The starting design is a 68-residue minibinder with two helices joined by a lysine-rich stretch, and the modelling finds no convincing way to seat it on its target, an elongation factor G-binding protein from Bacillaceae. Every structure and binding effect described here is a computational prediction, not a measurement.

The target sequence: MKPFIKSYQYNVIKSDVIGLVNVHESGCSMDVLDSIKQMMRERIYRLFPNLEQNKKALFDPIFYLNDKKEALVYLLRLKIYVIPFGKISEQLFSTLFDNEKSVKLPSIETIDLRDISYFKWQDPAVNKQFIIATMDNELVGIKGIFTWANKGICEVCNRYEQIGVFTIETDTLTKQSHYMCQDNMKCNQNLTSLDSLHRIITSHTDEKKTTMTLVKF

The starting design: MDIEEKIEFLMDNAEFILQLIIELIKMLKNGGKKNKKDKEKDKKIAKIFIKELIRILKKIIKYLEKDE

Here is the predicted structure of the unmutated complex.
Amino acid sequence: MKPFIKSYQYNVIKSDVIGLVNVHESGCSMDVLDSIKQMMRERIYRLFPNLEQNKKALFDPIFYLNDKKEALVYLLRLKIYVIPFGKISEQLFSTLFDNEKSVKLPSIETIDLRDISYFKWQDPAVNKQFIIATMDNELVGIKGIFTWANKGICEVCNRYEQIGVFTIETDTLTKQSHYMCQDNMKCNQNLTSLDSLHRIITSHTDEKKTTMTLVKF
Amino acid sequence: MDIEEKIEFLMDNAEFILQLIIELIKMLKNGGKKNKKDKEKDKKIAKIFIKELIRILKKIIKYLEKDE
Repeated sequence: MKPFIKSYQYNVIKSDVIGLVNVHESGCSMDVLDSIKQMMRERIYRLFPNLEQNKKALFDPIFYLNDKKEALVYLLRLKIYVIPFGKISEQLFSTLFDNEKSVKLPSIETIDLRDISYFKWQDPAVNKQFIIATMDNELVGIKGIFTWANKGICEVCNRYEQIGVFTIETDTLTKQSHYMCQDNMKCNQNLTSLDSLHRIITSHTDEKKTTMTLVKF
Repeated sequence: MDIEEKIEFLMDNAEFILQLIIELIKMLKNGGKKNKKDKEKDKKIAKIFIKELIRILKKIIKYLEKDE
């Protein structure tokens, strides 16, 4: 069975599974548990329209988990069906950021590509942050300046986190800024939808005011 | 940082680490399985479990250093 779960969809499933086990451990009534299980089933099946029966069976064990440790093991086993983020290489960076010379690449060997929907890192040598994101089966590169701030609402994951201001300069010489998490991995773990991320990308792409580059994969 | 919170954090992570090790041992003991596809699936799962073990250990170290 080929991977078919997007990273953000896995986050929804994980949140639901952990939520169900927490409710189970609180000792709630069977009627409440059954209602929660029904809502979860509907939400999981909405993530995957037209899901084949063998893939539906993959989710059946969820509804019998009562122990947090077993639930976490199940979620790790499910991860083999998560679509990893595109291959991150020096060639990809050169293609996406061809006007940047001497970009210092981060160490990526410790990153599980199944855990990310977009990749963000700082290059201190050029005082810029770089973003690589997936949109419509293509990779998009964005660059800008990141200024640290305190806690606030991240515009990408919509969670209260340690944030900063990511500033992209447009072709019209106007600057567009977005509040984004300081911790890219935490932000990726928070994602349950890509709508906010794609809105940010689309607003810059449509105006042709961009350091963005598209690579089809 | 409350000492009781530190102990609870360590206990929860230790229990999960043990569960992951138990699952890895089960996969090794069942290595006499017949199907080549199942061997490849177990390898992928084992890699994920090992990465998660490493991640948890790093998280524990970072958490314990937080009070510095």

Each candidate is made from the best design so far, called the working design, and is compared with it.

The first candidate, Glu52Leu in the binder's second helix, is predicted to bind worse. It trades a negative charge for a hydrophobic side chain, but neither version has a dependable position on the target, so there are no contacts to explain the result. The starting design stays.

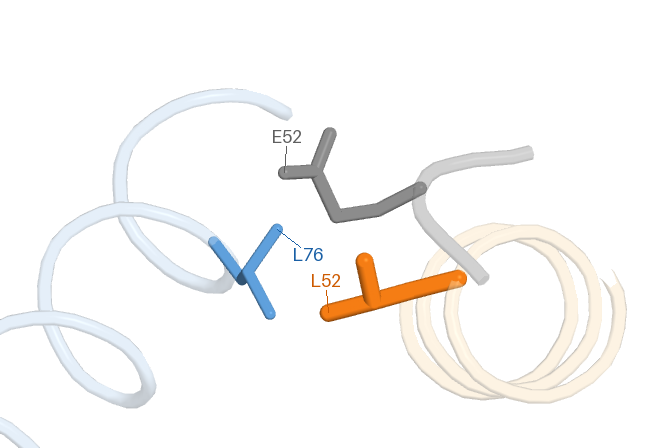
Glu52Leu near the target's Leu76, with the old side chain in gray, the new one in orange and target residues in blue. Only one of the repeated predictions is pictured each time, with dashes for its possible hydrogen bonds; the text goes by what most predictions agree on, which may be fewer bonds.

Leu20Phe + Glu23Ala, both in the first helix, scores below the working design. One change enlarges a hydrophobic side chain while the other removes a carboxylate. The binder's placement remains uncertain and the two effects cannot be separated. Both changes are dropped.

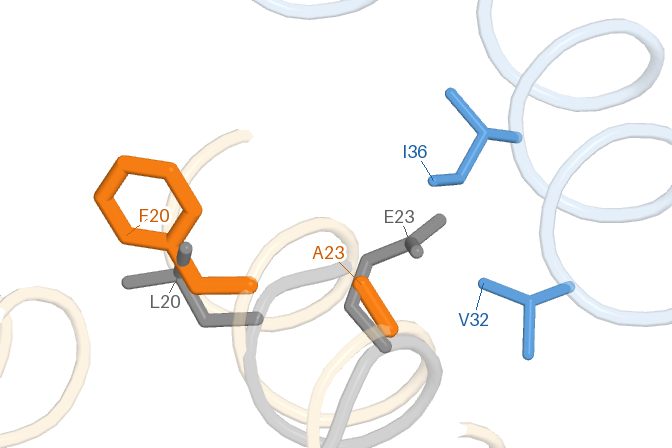
Leu20Phe + Glu23Ala with the target's Val32 and Ile36, the old binder overlaid on the new pose.

Gln19Leu, also in the first helix, is predicted to bind better. The binder now settles into a defined position, with Leu19 lying against the target's Lys69 and Val73. Valine and the hydrocarbon stem of lysine offer a nonpolar surface, which probably suits leucine better than it suits glutamine, whose amide needs hydrogen-bond partners. This candidate becomes the working design.

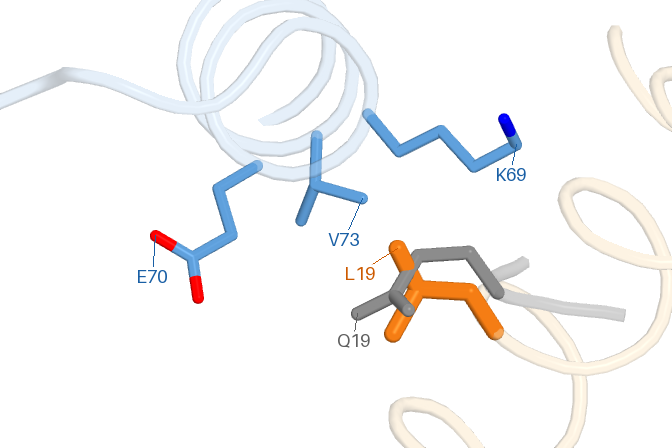
Gln19Leu beside the target's Lys69, Glu70 and Val73.

Arg55Lys, in the second helix, is inferior by the score. The change keeps the positive charge, and Arg55 has no consistent contact with the target, yet with lysine the binder can no longer be placed reliably. The contacts do not explain why. Arginine stays.

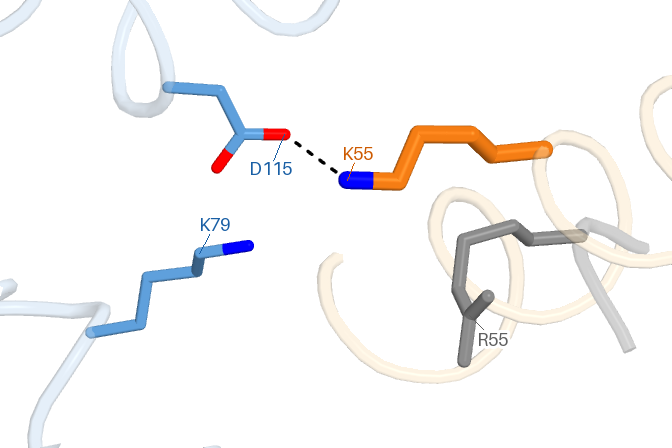
Arg55Lys with the target's Lys79 and Asp115.

Lys41Glu reverses a charge near the beginning of the second helix and is predicted to boost binding. The old lysine rests on the target's Ile80. Glutamate keeps that contact and adds a hydrogen bond to the target's Tyr81, while the binder's Lys44 also comes to lie against Ile80. The hydrogen bond may help, but so may removing a positive charge near a target helix that carries Arg77 and Lys79. The change is carried forward.

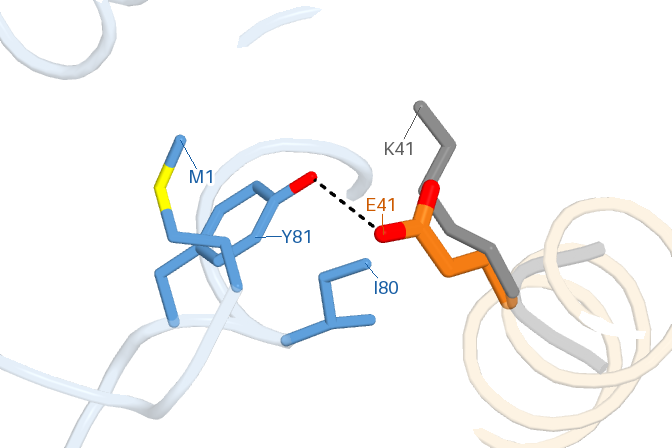
Lys41Glu with the target's Met1, Ile80 and Tyr81.

Glu15Arg + Glu52Ala, one change in each helix, is predicted to be very damaging. In the working design, Glu15 lies against the target's Lys69 and forms a salt bridge with it. Arg15 pairs with the target's Asp67 instead, and the binder's Asp12 takes up Lys69. Ala52 still touches the target's Leu76, as the glutamate does, while the target's Val73 loses the binder's Leu19 and gains its Phe49.

Together the changes make the binder considerably more positive, which plausibly suits this basic surface poorly, although neither can be blamed individually. Both glutamates stay.

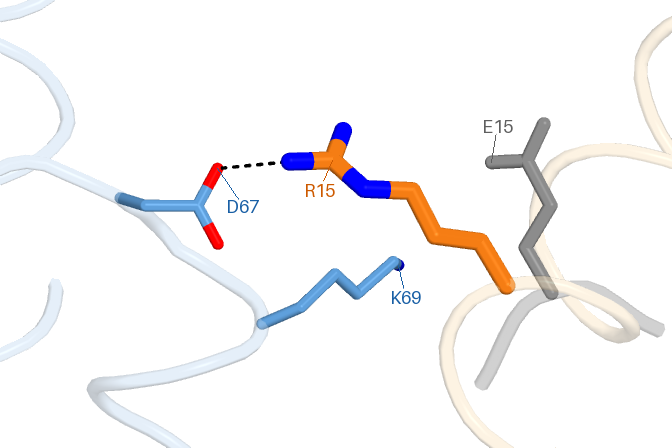
Glu15Arg with the target's Asp67 and Lys69.

Met27Leu, toward the end of the first helix, scores above the working design. Methionine makes no lasting contact, and leucine only grazes the target's Arg77. More happens elsewhere: the binder's Asp12 gains a salt bridge to the target's Lys69, and its Glu41 gains a hydrogen bond to the backbone of the target's Met1. Against that, the binder's Glu23 approaches the like-charged target residue Glu70, and its Ile45 leaves Arg77. The benefit may come from a small adjustment in how the helices sit. Leu27 joins the working design.

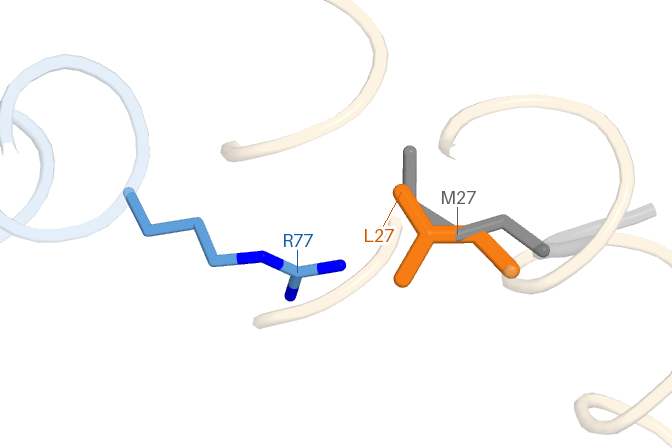
Met27Leu near the target's Arg77.

With Glu52Met, the design is predicted to bind much worse. Glu52 lies against the target's Leu76, whereas methionine meets the target's Lys79, and the whole binder shifts. Its Phe16 and Leu19 gain contacts with Leu76, and Leu19 also reaches the target's Leu72, but its Asp12 and Glu15 both lose their salt bridges to Lys69. The acid at position 52 may help to align the binder on a positively charged surface in a way that extra hydrophobic contact cannot replace. The change is discarded.

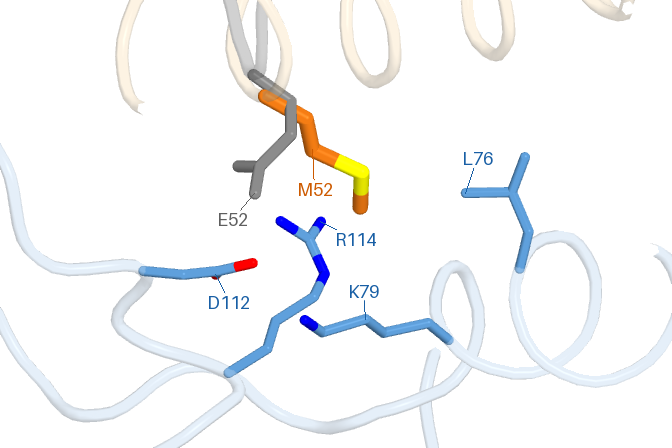
Glu52Met with the target's Leu76, Lys79, Asp112 and Arg114, the old binder overlaid on the new pose.

Phe16Tyr + Leu19Trp, about a turn apart in the first helix, scores far below the working design. Before the changes, Phe16 sits against the target's Lys69 and Leu72, and Leu19 against its Lys69 and Val73. Afterward, the binder has no well-defined position. An added hydroxyl and a bulky indole ring may be more than this patch can accommodate, though either could be responsible. Neither is kept.

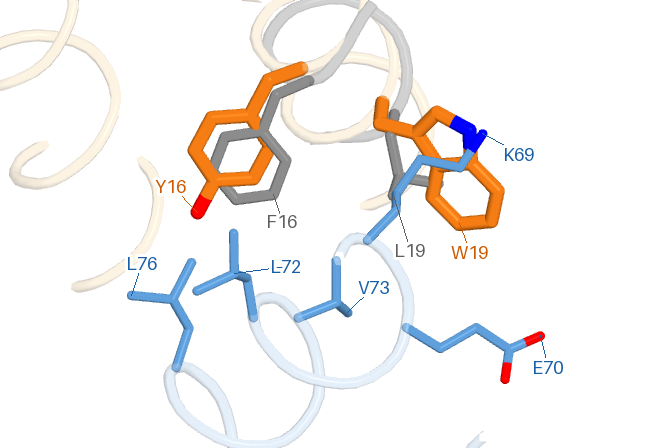
Phe16Tyr + Leu19Trp with the target's Lys69, Glu70, Leu72, Val73 and Leu76.

Leu20Phe, this time alone, is predicted to diminish binding sharply. Leu20 only brushes the target's Val73 and Leu76, while phenylalanine makes fuller contact with the target's Leu72 and Leu76. The binder's Glu23 moves away from the target's Glu70, but its Asp12 loses the salt bridge to Lys69 and its Phe49 comes off Val73. The larger ring seems to gain its own contacts at the expense of the wider fit, so leucine stays.

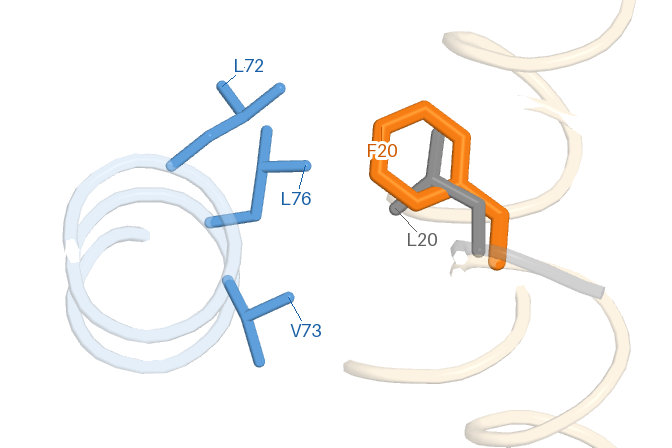
Leu20Phe with the target's Leu72, Val73 and Leu76.

Phe16Ser is far inferior by the score. The phenyl ring covers the target's Lys69 and Leu72, whereas the small, polar serine holds no regular contact. The binder also loses the salt bridge from Asp12 and the hydrogen bond from Glu41 to the target's Met1, and separating its Glu23 from the target's Glu70 does not compensate. Position 16 appears to need some hydrophobic bulk. The working design is unchanged.

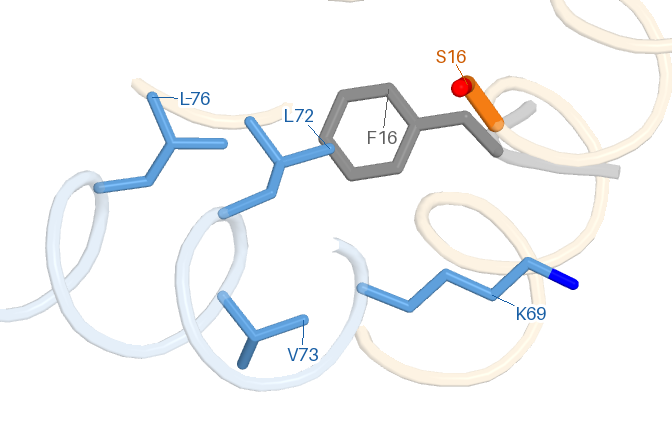
Phe16Ser with the target's Lys69, Leu72, Val73 and Leu76.

Phe16Leu + Ile48Thr shrinks a side chain in each helix and is predicted to be advantageous. Leu16 gives up the ring's contact with the target's Lys69 and keeps only a light touch on its Leu72. Ile48 lies against the target's Leu76, Lys79 and Ile80. Threonine keeps the first two and exchanges Ile80 for the target's Arg114, with which it forms a hydrogen bond. Elsewhere, the binder's Ile45 returns to the target's Arg77 and its Glu23 moves clear of the target's Glu70, while Lys69 loses its salt bridge with the binder's Asp12 and its close packing with Glu15.

Threonine has both a methyl and a hydroxyl group, which may suit the boundary between a nonpolar patch and an arginine. Neither change is tried alone, however, so the gain belongs to the pair, and both are carried forward.

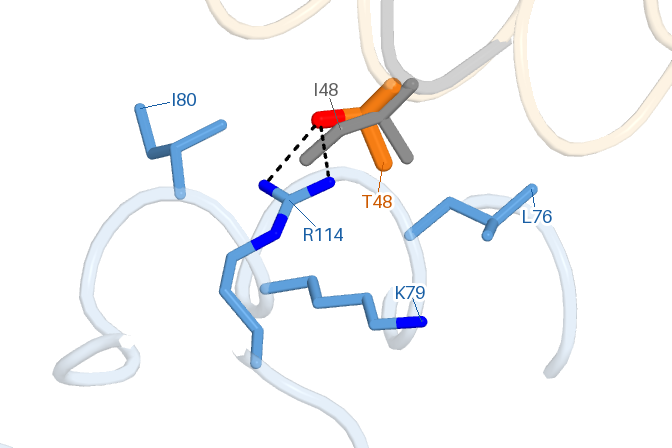
Ile48Thr with the target's Leu76, Lys79, Ile80 and Arg114.

Ile45Val + Lys51Arg, both in the second helix, scores about level with the working design. Valine touches the target's Arg77 and Ile80 just as isoleucine does. Arg51 adds a contact with the target's Asp112 but, like lysine, holds a positive charge close to the target's Arg114. The binder's Phe49 also reaches Arg77. These conservative changes leave the chemistry much as it is, and they are not adopted.

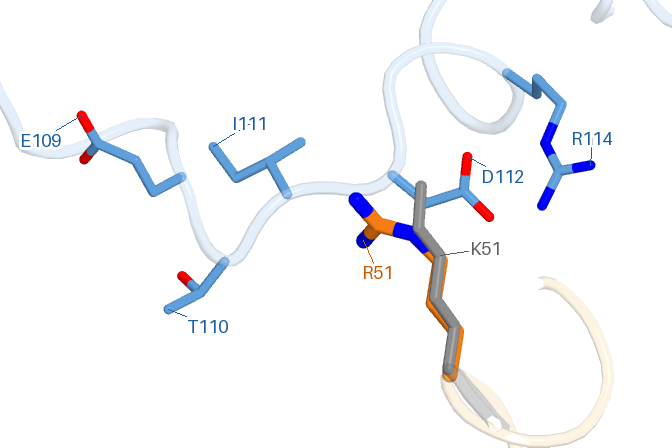
Lys51Arg with the target's Glu109, Thr110, Ile111, Asp112 and Arg114.

Glu41Val is predicted to be tolerated, with no clear gain or loss. Glutamate lies against the target's Ile80 and Tyr81 and hydrogen-bonds to the tyrosine, while valine merely skims both. The hydrogen bond therefore looks dispensable, suggesting that the earlier benefit of Lys41Glu owes more to the removal of lysine. The working design keeps Glu41.

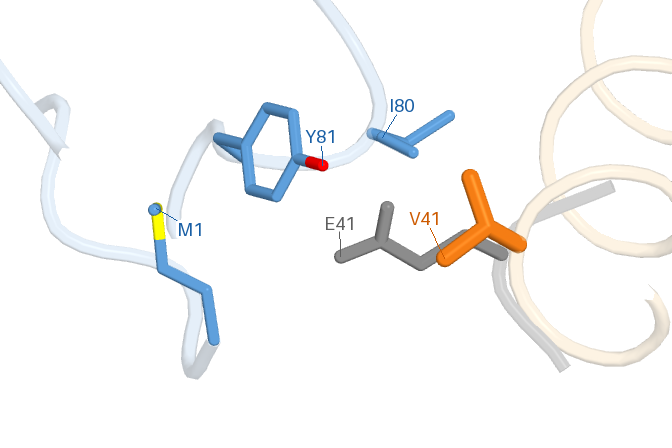
Glu41Val with the target's Met1, Ile80 and Tyr81.

Glu41Asp leaves predicted binding about the same. The shorter acid still reaches the target's Ile80 but loses both the packing and the hydrogen bond with its Tyr81. With glutamate, valine and aspartate all comparable, avoiding a positive charge may be what matters here. Glutamate again stays.

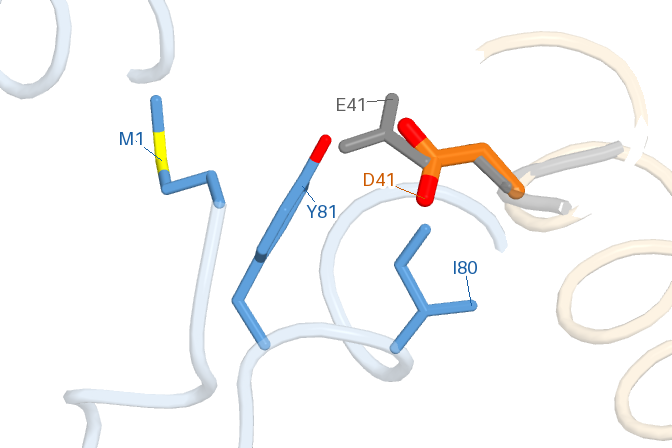
Glu41Asp with the target's Met1, Ile80 and Tyr81.

Leu27Met restores the starting residue and scores on a par with the working design. Both side chains make only glancing contact with the target's Arg77, which the binder's Phe49 also touches in the methionine version. Leucine's earlier advantage apparently depends on the surrounding sequence, which now differs at positions 16 and 48. Leu27 is retained.

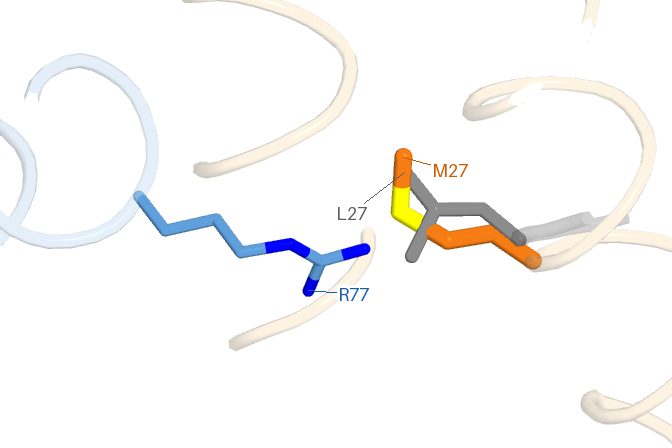
Leu27Met near the target's Arg77.

Phe49Asn, in the second helix, is predicted to bind far worse. Phe49 rests against the target's Leu76, and with asparagine in its place the binder no longer finds a reliable position. A small amide is probably a poor substitute for a ring that covers a hydrophobic side chain. The change is rejected.

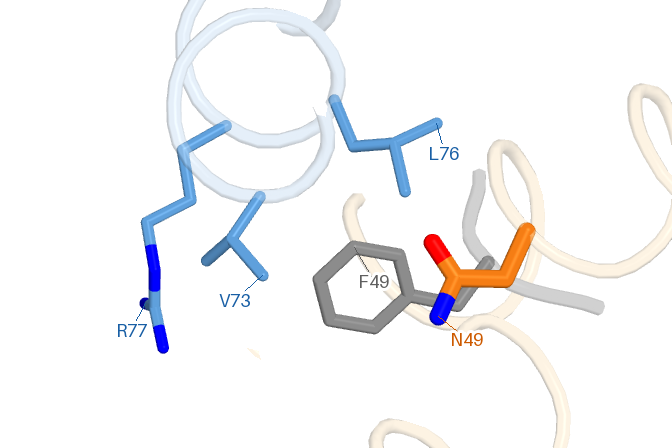
Phe49Asn with the target's Val73, Leu76 and Arg77.

The best design overall carries Phe16Leu + Gln19Leu + Met27Leu + Lys41Glu + Ile48Thr. It is predicted to bind far better than the starting design, and its interface is modelled with confidence.

Its sequence: MDIEEKIEFLMDNAELILLLIIELIKLLKNGGKKNKKDKEEDKKIAKTFIKELIRILKKIIKYLEKDE

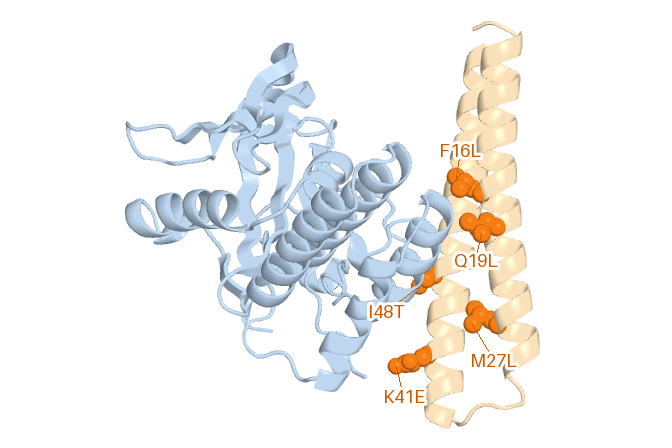
The whole final complex, with the target in pale blue, the binder in pale orange and the side chains that differ from the start as orange spheres.

The predictions favor a binder that covers the target's nonpolar helical strip of Leu72, Val73, Leu76 and Ile80. The clearest support is for leucine at binder position 19 and phenylalanine at 49. Around them, position 16 suits a hydrophobic residue such as leucine or phenylalanine, position 20 prefers leucine to phenylalanine, and position 45 appears to accept isoleucine or valine. The binder's Lys44 adds cover over Ile80.

At the edges of that strip, the predictions favor acidic and polar partners for the target's basic residues: the binder's Glu15 and Glu23 form salt bridges with Lys69 and Arg77 respectively, and its Thr48 hydrogen-bonds to Arg114. The binder's Glu52 is worth keeping, since every candidate that replaces it scores lower, and Arg55 is preferred to lysine for reasons the contacts leave open. Positions 27 and 41 are more forgiving. The things to avoid in the binder are lysine at 41, trading interface acids for positive charge, small polar residues at 16 or 49, and extra aromatic bulk on the contact face of the first helix.